Interviewer: The target is adenine DNA glycosylase from Flavobacteriaceae.

Target sequence: MKLKKLKVKQRYFNFLVFLSKDNKTILEKRKGKGIWQNLYQFPLIETDDNMAHNDFLKLVKAHSLLNGKTFELHQYNNVPKVHKLSHQHLNTTFWIVNIDLVENGVPFETITDYPVPILIGNFIEVFHF

Starting minibinder: SKENEKIAEEIFSLLKEKRLEDAKKKAEDWLENSFTKSKAEEREKLGEEFFDLYDNYHEYLAKGGKKYGMSEEGFFKEFKEILDKLVKLADQ

Predicted structure:
Amino acid sequence: MKLKKLKVKQRYFNFLVFLSKDNKTILEKRKGKGIWQNLYQFPLIETDDNMAHNDFLKLVKAHSLLNGKTFELHQYNNVPKVHKLSHQHLNTTFWIVNIDLVENGVPFETITDYPVPILIGNFIEVFHF
Amino acid sequence: SKENEKIAEEIFSLLKEKRLEDAKKKAEDWLENSFTKSKAEEREKLGEEFFDLYDNYHEYLAKGGKKYGMSEEGFFKEFKEILDKLVKLADQ
Repeated sequence: MKLKKLKVKQRYFNFLVFLSKDNKTILEKRKGKGIWQNLYQFPLIETDDNMAHNDFLKLVKAHSLLNGKTFELHQYNNVPKVHKLSHQHLNTTFWIVNIDLVENGVPFETITDYPVPILIGNFIEVFHF
Repeated sequence: SKENEKIAEEIFSLLKEKRLEDAKKKAEDWLENSFTKSKAEEREKLGEEFFDLYDNYHEYLAKGGKKYGMSEEGFFKEFKEILDKLVKLADQ
């Protein structure tokens, strides 16, 4: 007897690419089971759909990393990058966050020392911290 | 059962041989055809765990086994754990 096939899930990833004035960003290690286990990524906000800049800004202002801070937010890719995995599609937007200071940041010159997913590695190569 | 154990062993062997598309197709067929409706939720959860790990291993290989946070032996250990759980579930 056949059961229903696993559905291809649509996921919406919003990465916060921090750029501090002293040239640091934030990388976080993924923990637990799931995709990219033990790899590093930019801070992630997963949403239910693609978000317009104005709506995403409201969400980000309340985020623990940015609450009460002055920052500028710019959408890097206007068309989401769709990253296809075996049973999920990651609709990915990178958001540039210009801010004075980050806590526990990594210097731009050390970013390539971190094991990252290919999707993020491709961004790093093109963006040129 | 021995049939479910054989299927799991075949999937594991395909992964070791780096025949990833073959392993994916065999796992999909197994998940569709060898589990009861009463266990559909647990089957779906374990299937997602398997394919998340499959996708991580595919990326590990695409990186040439470099700059990844887990060893190949670590991948195979985790694959074996998930497949054993699927055998137990399928045997219910």

All structures and binding outcomes here are computed predictions, not measurements.

What happens when the binder takes R43Q, F51Q and K67M?

Designer: This mutant is predicted to be very harmful. In helix 3, R43 loses its hydrogen bond to the backbone of target K4. Nearby, F51 lies against target L6 and H87, while glutamine keeps only H87. In a loop, M67 gives up lysine's hydrogen bond to target T112. Any of these losses could matter, and the starting design remains the reference.

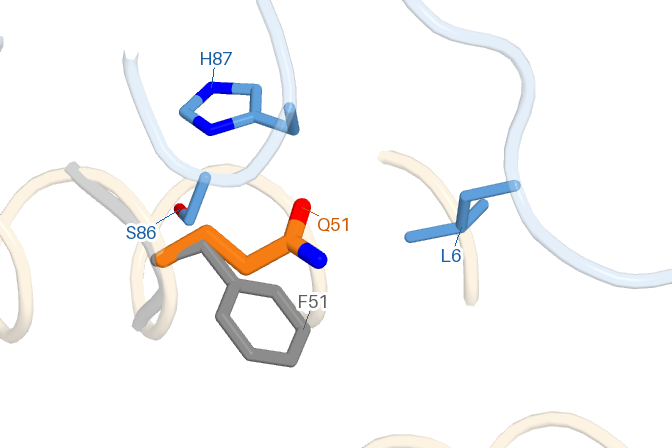
F51Q beside target L6, S86 and H87, with the old side chain gray, the new one orange and target residues blue. Throughout, dashed lines are the polar contacts of just the one model drawn; some don't hold up in repeat predictions, and the text doesn't count them.

Interviewer: What about L31T, E48Q and E78T?

Designer: They are predicted to diminish binding sharply. The mutant has no reliable placement, so I can only reason from the old contacts. Binder L31 and E78 merely graze the target, but E48 forms a salt bridge with target K9 that neutral glutamine cannot make.

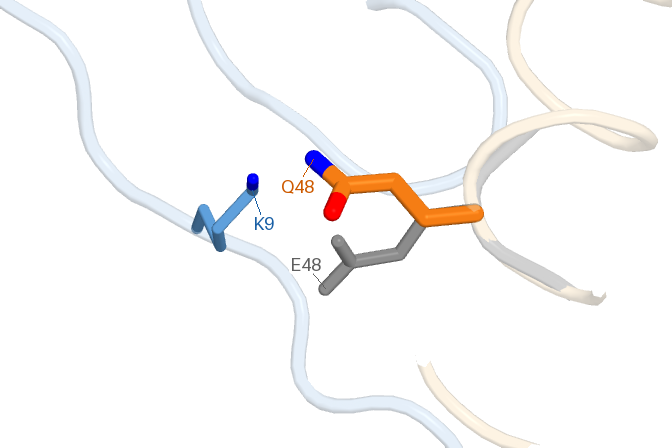
E48Q near target K9, with the mutant laid onto the reference's pose.

Interviewer: And N33D, K37E and E48Y?

Designer: That combination is predicted to boost binding, and it becomes the reference. Binder Y48 trades the salt bridge for a broader fit, resting against target L6, K9 and H87 and hydrogen bonding to the backbone of K7. At the end of helix 2, D33 forms a salt bridge with target K2, while E37 stays against target L3. Both the ring and the added negative charge plausibly suit this lysine-rich stretch.

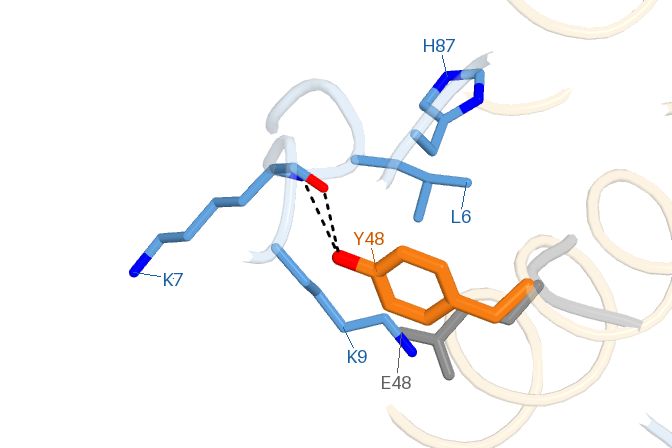
E48Y among target L6, K7, K9 and H87.

Interviewer: How do K24Q, W30F and D52A fare?

Designer: They are predicted to be helpful, so this mutant is the new reference. The contacts don't readily explain why. Binder Q24 loosens its contact with target S86, and position 30 has no stable target contact either way. A52 still sits against target G34 and I35 but loses the hydrogen bond to Q88. Elsewhere, binder L31 settles against target L6, and binder E78 hydrogen bonds to target Q37.

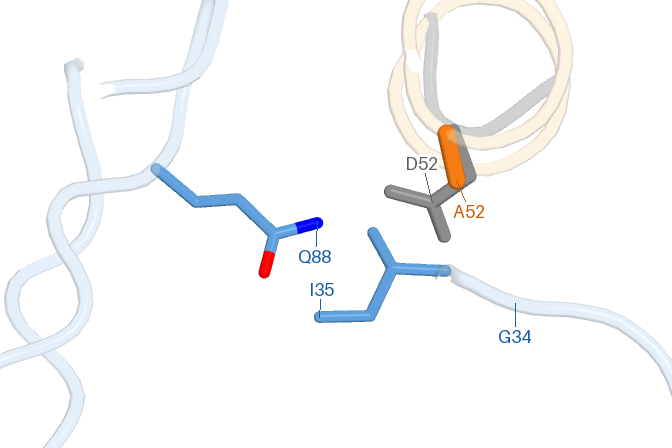
D52A beside target G34, I35 and Q88.

Interviewer: Suppose Q24K and A52D restore the earlier residues, along with E72K.

Designer: The predicted effect is neutral, and the reference stays. Binder K24 regains target S86, D52 regains its bond to target Q88, and K72 makes no lasting contact. Positions 24 and 52 therefore seem tolerant. That hints at W30F as the source of the previous gain, though it is never tested alone.

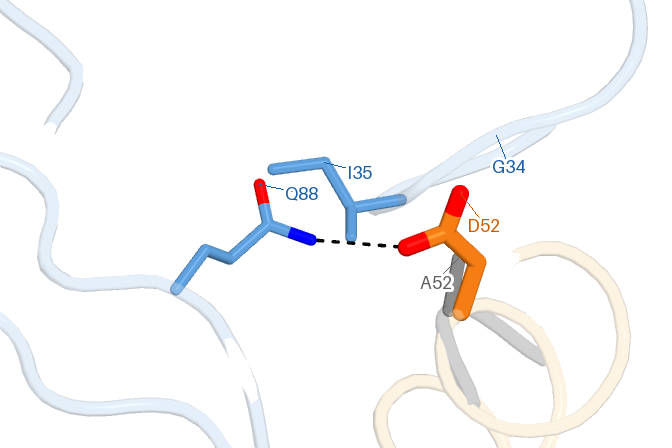
A52D beside target G34, I35 and Q88.

Interviewer: What comes of Y48M, F51D and E59A?

Designer: Predicted binding diminishes greatly, and the binder shifts position. M48 and D51 both lose target L6, with D51 hydrogen bonding to target S86 and H87 instead. A59 loses glutamate's bond to the backbone of target I118. The new polar contacts apparently cannot make up for these losses.

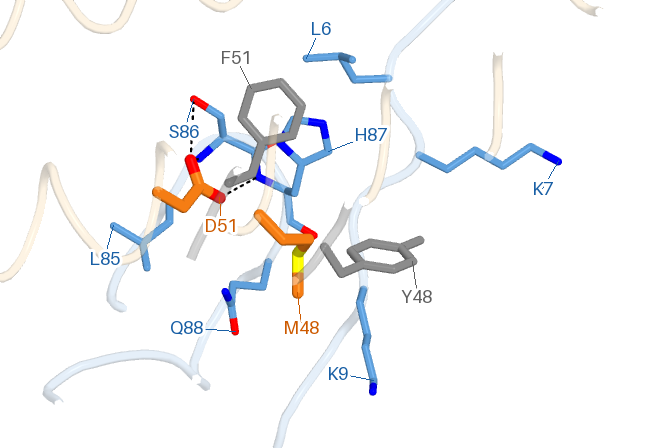
F51D and Y48M among target L6, K7, K9, S86 and H87.

Interviewer: And F35W, Y48Q and Y68I?

Designer: Together they are predicted to be strongly harmful. Binder Q48 keeps target L6, K9 and the backbone bond to K7, but loses H87, so the ring's breadth may matter. In the loops, W35 leans on target L3 and I68 keeps target L39. Binder L31, D33 and E37 also lose contacts, which spreads the possible blame.

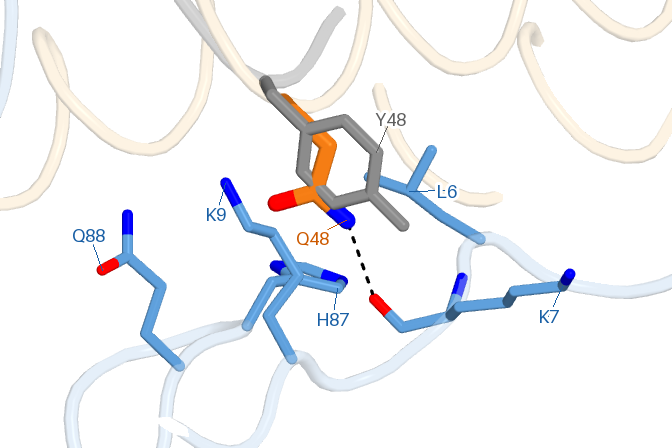
Y48Q among target L6, K7, K9 and H87.

Interviewer: What do Q24H, D55L and E59N do?

Designer: They are predicted to diminish binding severely, leaving no trustworthy model of the complex. In the reference, binder D55 hydrogen bonds to both the side chain and backbone of target S86, which a leucine side chain cannot do. Asparagine at 59 may also be too short to reach the backbone of target I118.

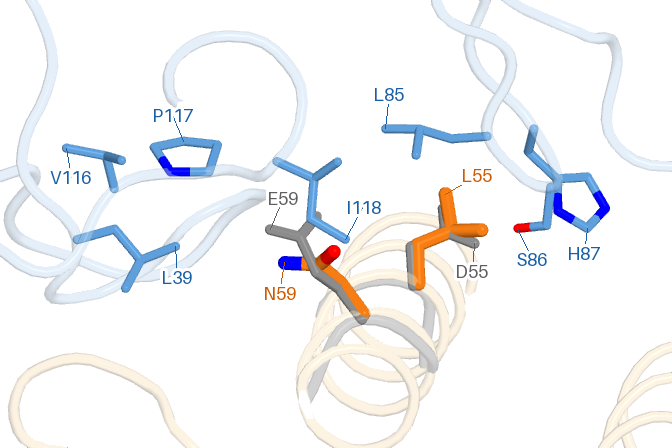
D55L and E59N near target S86 and I118, with the mutant laid onto the reference's pose.

Interviewer: How about F51L, E59W and G69L?

Designer: This set is predicted to be very harmful. Binder L51 loses target L6. W59 lies on target P117 and I118 and bonds to the backbone of V116, but the I118 bond disappears, as do binder K63's contacts with V116 and I118. The bulky ring may be displacing its neighbor. L69 gains contact with target K29 and N38, without rescuing the mutant.

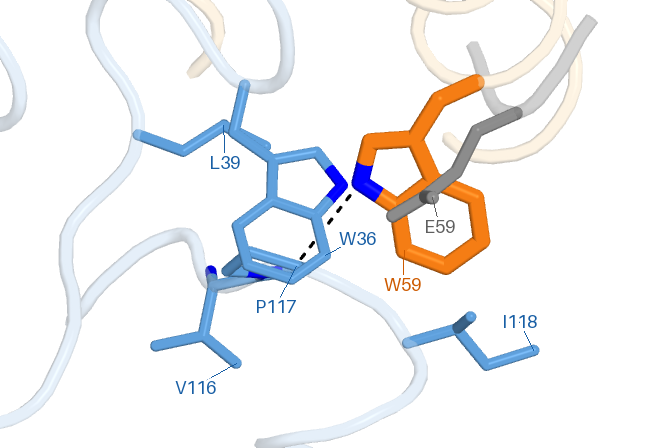
E59W beside target V116, P117 and I118.

Interviewer: What is the outcome for L31A, F51W and A62M?

Designer: A large drop in binding is predicted. Binder A31 and W51 both lose target L6, although M62 gains contact with target I118. Tryptophan keeps H87, but being aromatic may not be enough at 51 if the shape is different.

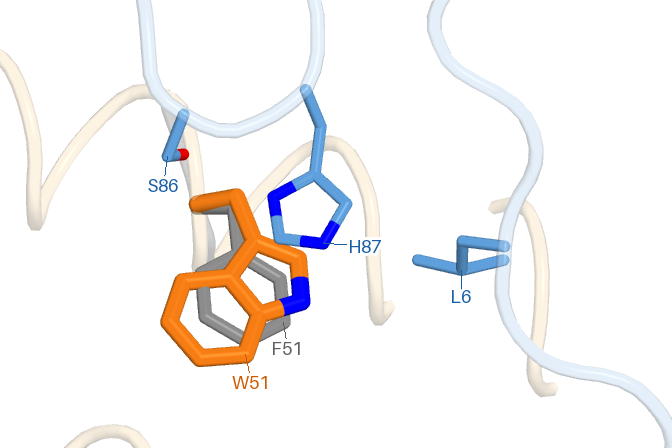
F51W beside target L6, S86 and H87.

Interviewer: And E32R, Y48W and F51R?

Designer: They are predicted to be deeply harmful, and the binder's placement becomes uncertain. The changes replace both rings that cover target L6 and H87, and bring positive charge toward a lysine-rich stretch. Poor fit or repulsion could be responsible.

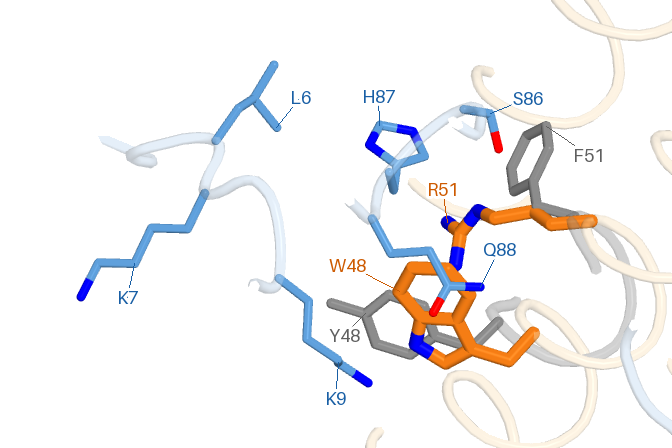
Y48W and F51R near target L6, K9 and H87, with the mutant's placement uncertain.

Interviewer: What if E32R comes with D33E and Y68D?

Designer: That is predicted to be harmless, with no gain, so the reference stands. Binder R32 brings like charge near target K2 but keeps its backbone-to-backbone bond with target L3, which needs no particular side chain. E33 forms a salt bridge with K2, perhaps offsetting the repulsion. D68 moves from target L39 to P115. This suggests the previous mutant's trouble lies mainly at 48 or 51.

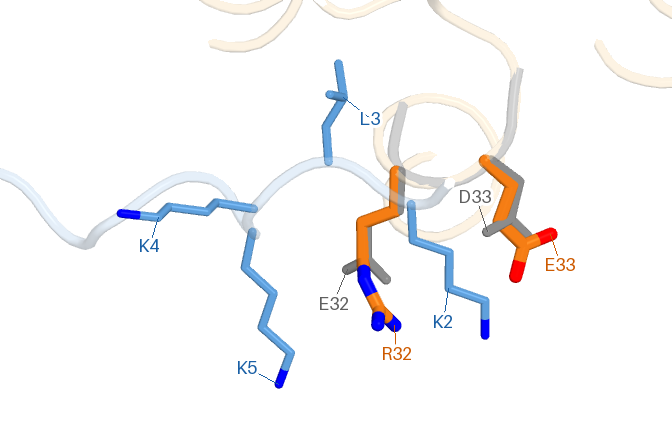
E32R and D33E beside target K2, L3, K4 and K5.

Interviewer: And E32D, Y68K and M70L?

Designer: Predicted binding is about unchanged. Binder D32 keeps the backbone bond and forms a salt bridge with target K5. K68 touches target P115, while L70 takes up contact with target L39. Binder L31 and E78 lose their contacts, so gains and losses may cancel.

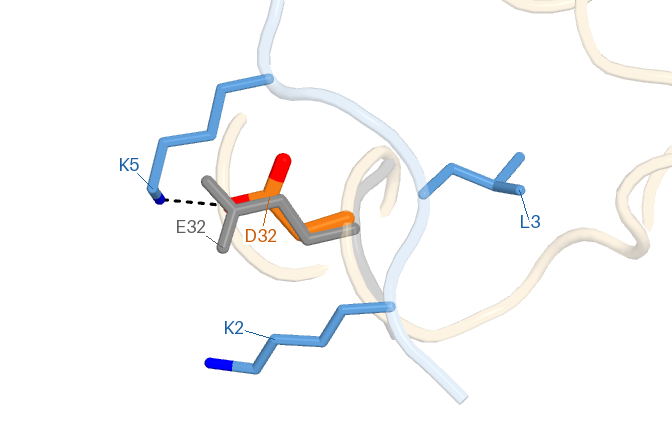
E32D beside target K2, L3 and K5.

Interviewer: What about A40G, E44N and F51L?

Designer: This mutant is predicted to diminish binding markedly. Binder G40 and N44 keep much the same contacts as before, but L51 again loses target L6, as does L31. That points toward position 51, although glycine could also weaken helix 3.

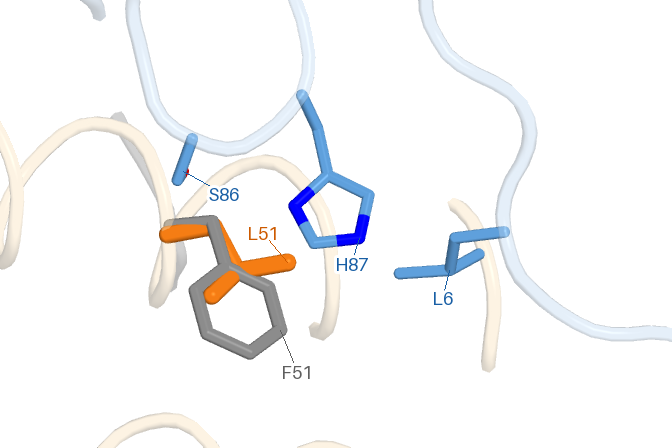
F51L beside target L6, S86 and H87.

Interviewer: How do F51I, E59D and E81W turn out?

Designer: They are predicted to be highly harmful, with no dependable binding arrangement. Isoleucine lacks the flat ring of binder F51, and aspartate keeps the charge of E59 but shortens its reach toward target I118. The original E81 only brushes target K33, so the first two changes seem likelier causes.

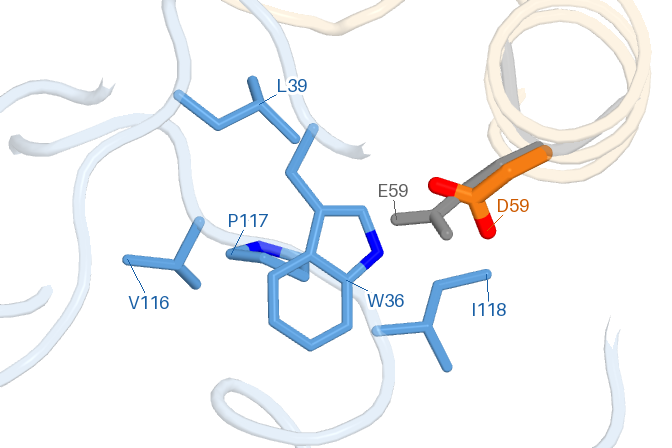
E59D near target V116, P117 and I118, with the mutant laid onto the reference's pose.

Interviewer: And G47A, A62D and K67F?

Designer: These are predicted to be harmless but no better. Binder A47 gains target L6 as L31 and E44 lose it, and D62 has no stable contact. F67 spreads over target D113, Y114 and P115, so extra contact from this loop does not necessarily pay.

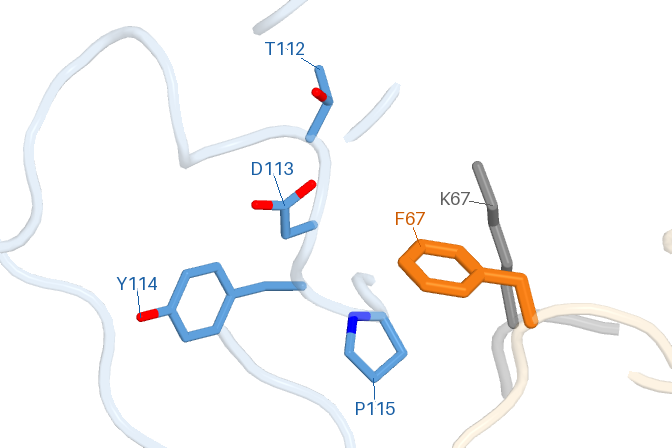
K67F beside target T112, D113, Y114 and P115.

Interviewer: What happens with Q24K, Y48E and A52D?

Designer: They are predicted to diminish binding steeply. Binder E48 recovers its salt bridge with target K9 but gives up L6, H87 and the backbone bond to K7. K24 and D52 regain their old contacts. Since those two changes are tolerated alongside E72K, losing the tyrosine is the most likely cause.

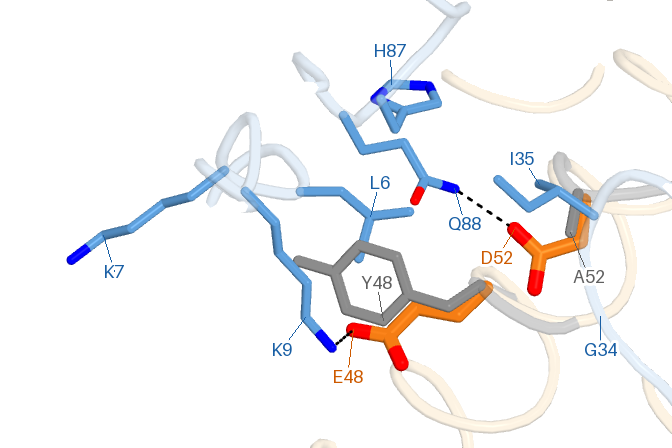
A52D and Y48E near target L6, K9, G34, I35, H87 and Q88.

Interviewer: Which design is best overall?

Designer: The reference carrying K24Q, W30F, N33D, K37E, E48Y and D52A. It is predicted to bind far better than the start, with a confidently modelled interface.

Final sequence: SKENEKIAEEIFSLLKEKRLEDAQKKAEDFLEDSFTESKAEEREKLGYEFFALYDNYHEYLAKGGKKYGMSEEGFFKEFKEILDKLVKLADQ

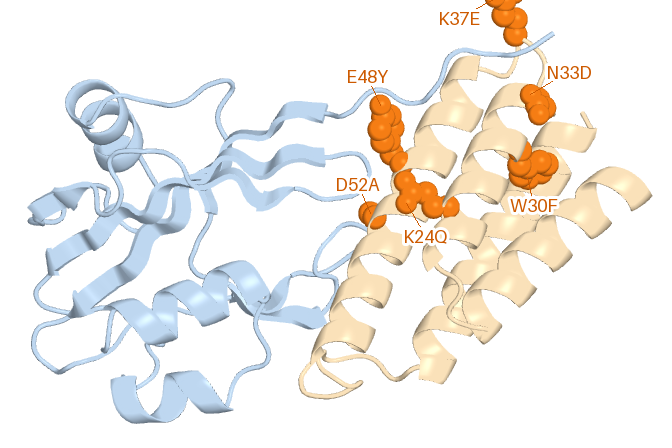
The final complex, with the target pale blue, the binder pale orange and side chains that differ from the start as orange spheres.

Interviewer: What does this target want from a binder?

Designer: The predictions favor a helix 3 with tyrosine at 48 and phenylalanine at 51, both covering target L6 and H87. Every mutant replacing F51 fares much worse, though always with other changes present.

They also favor keeping polar side chains that reach the target's backbone: binder R43 to K4, D55 to S86, N56 to G34 and W36, E59 to I118, and K63 to V116. Support is broadest for E59, while N56 and K63 are never varied. Acidic residues at binder 33 and 37 appear to suit the target's lysine-rich beginning, and binder positions 24, 32, 52 and 68 look tolerant.

The predictions argue against swapping either ring, even for a larger one, against changing the length of residue 59, and against trading the packing at 48 for a salt bridge.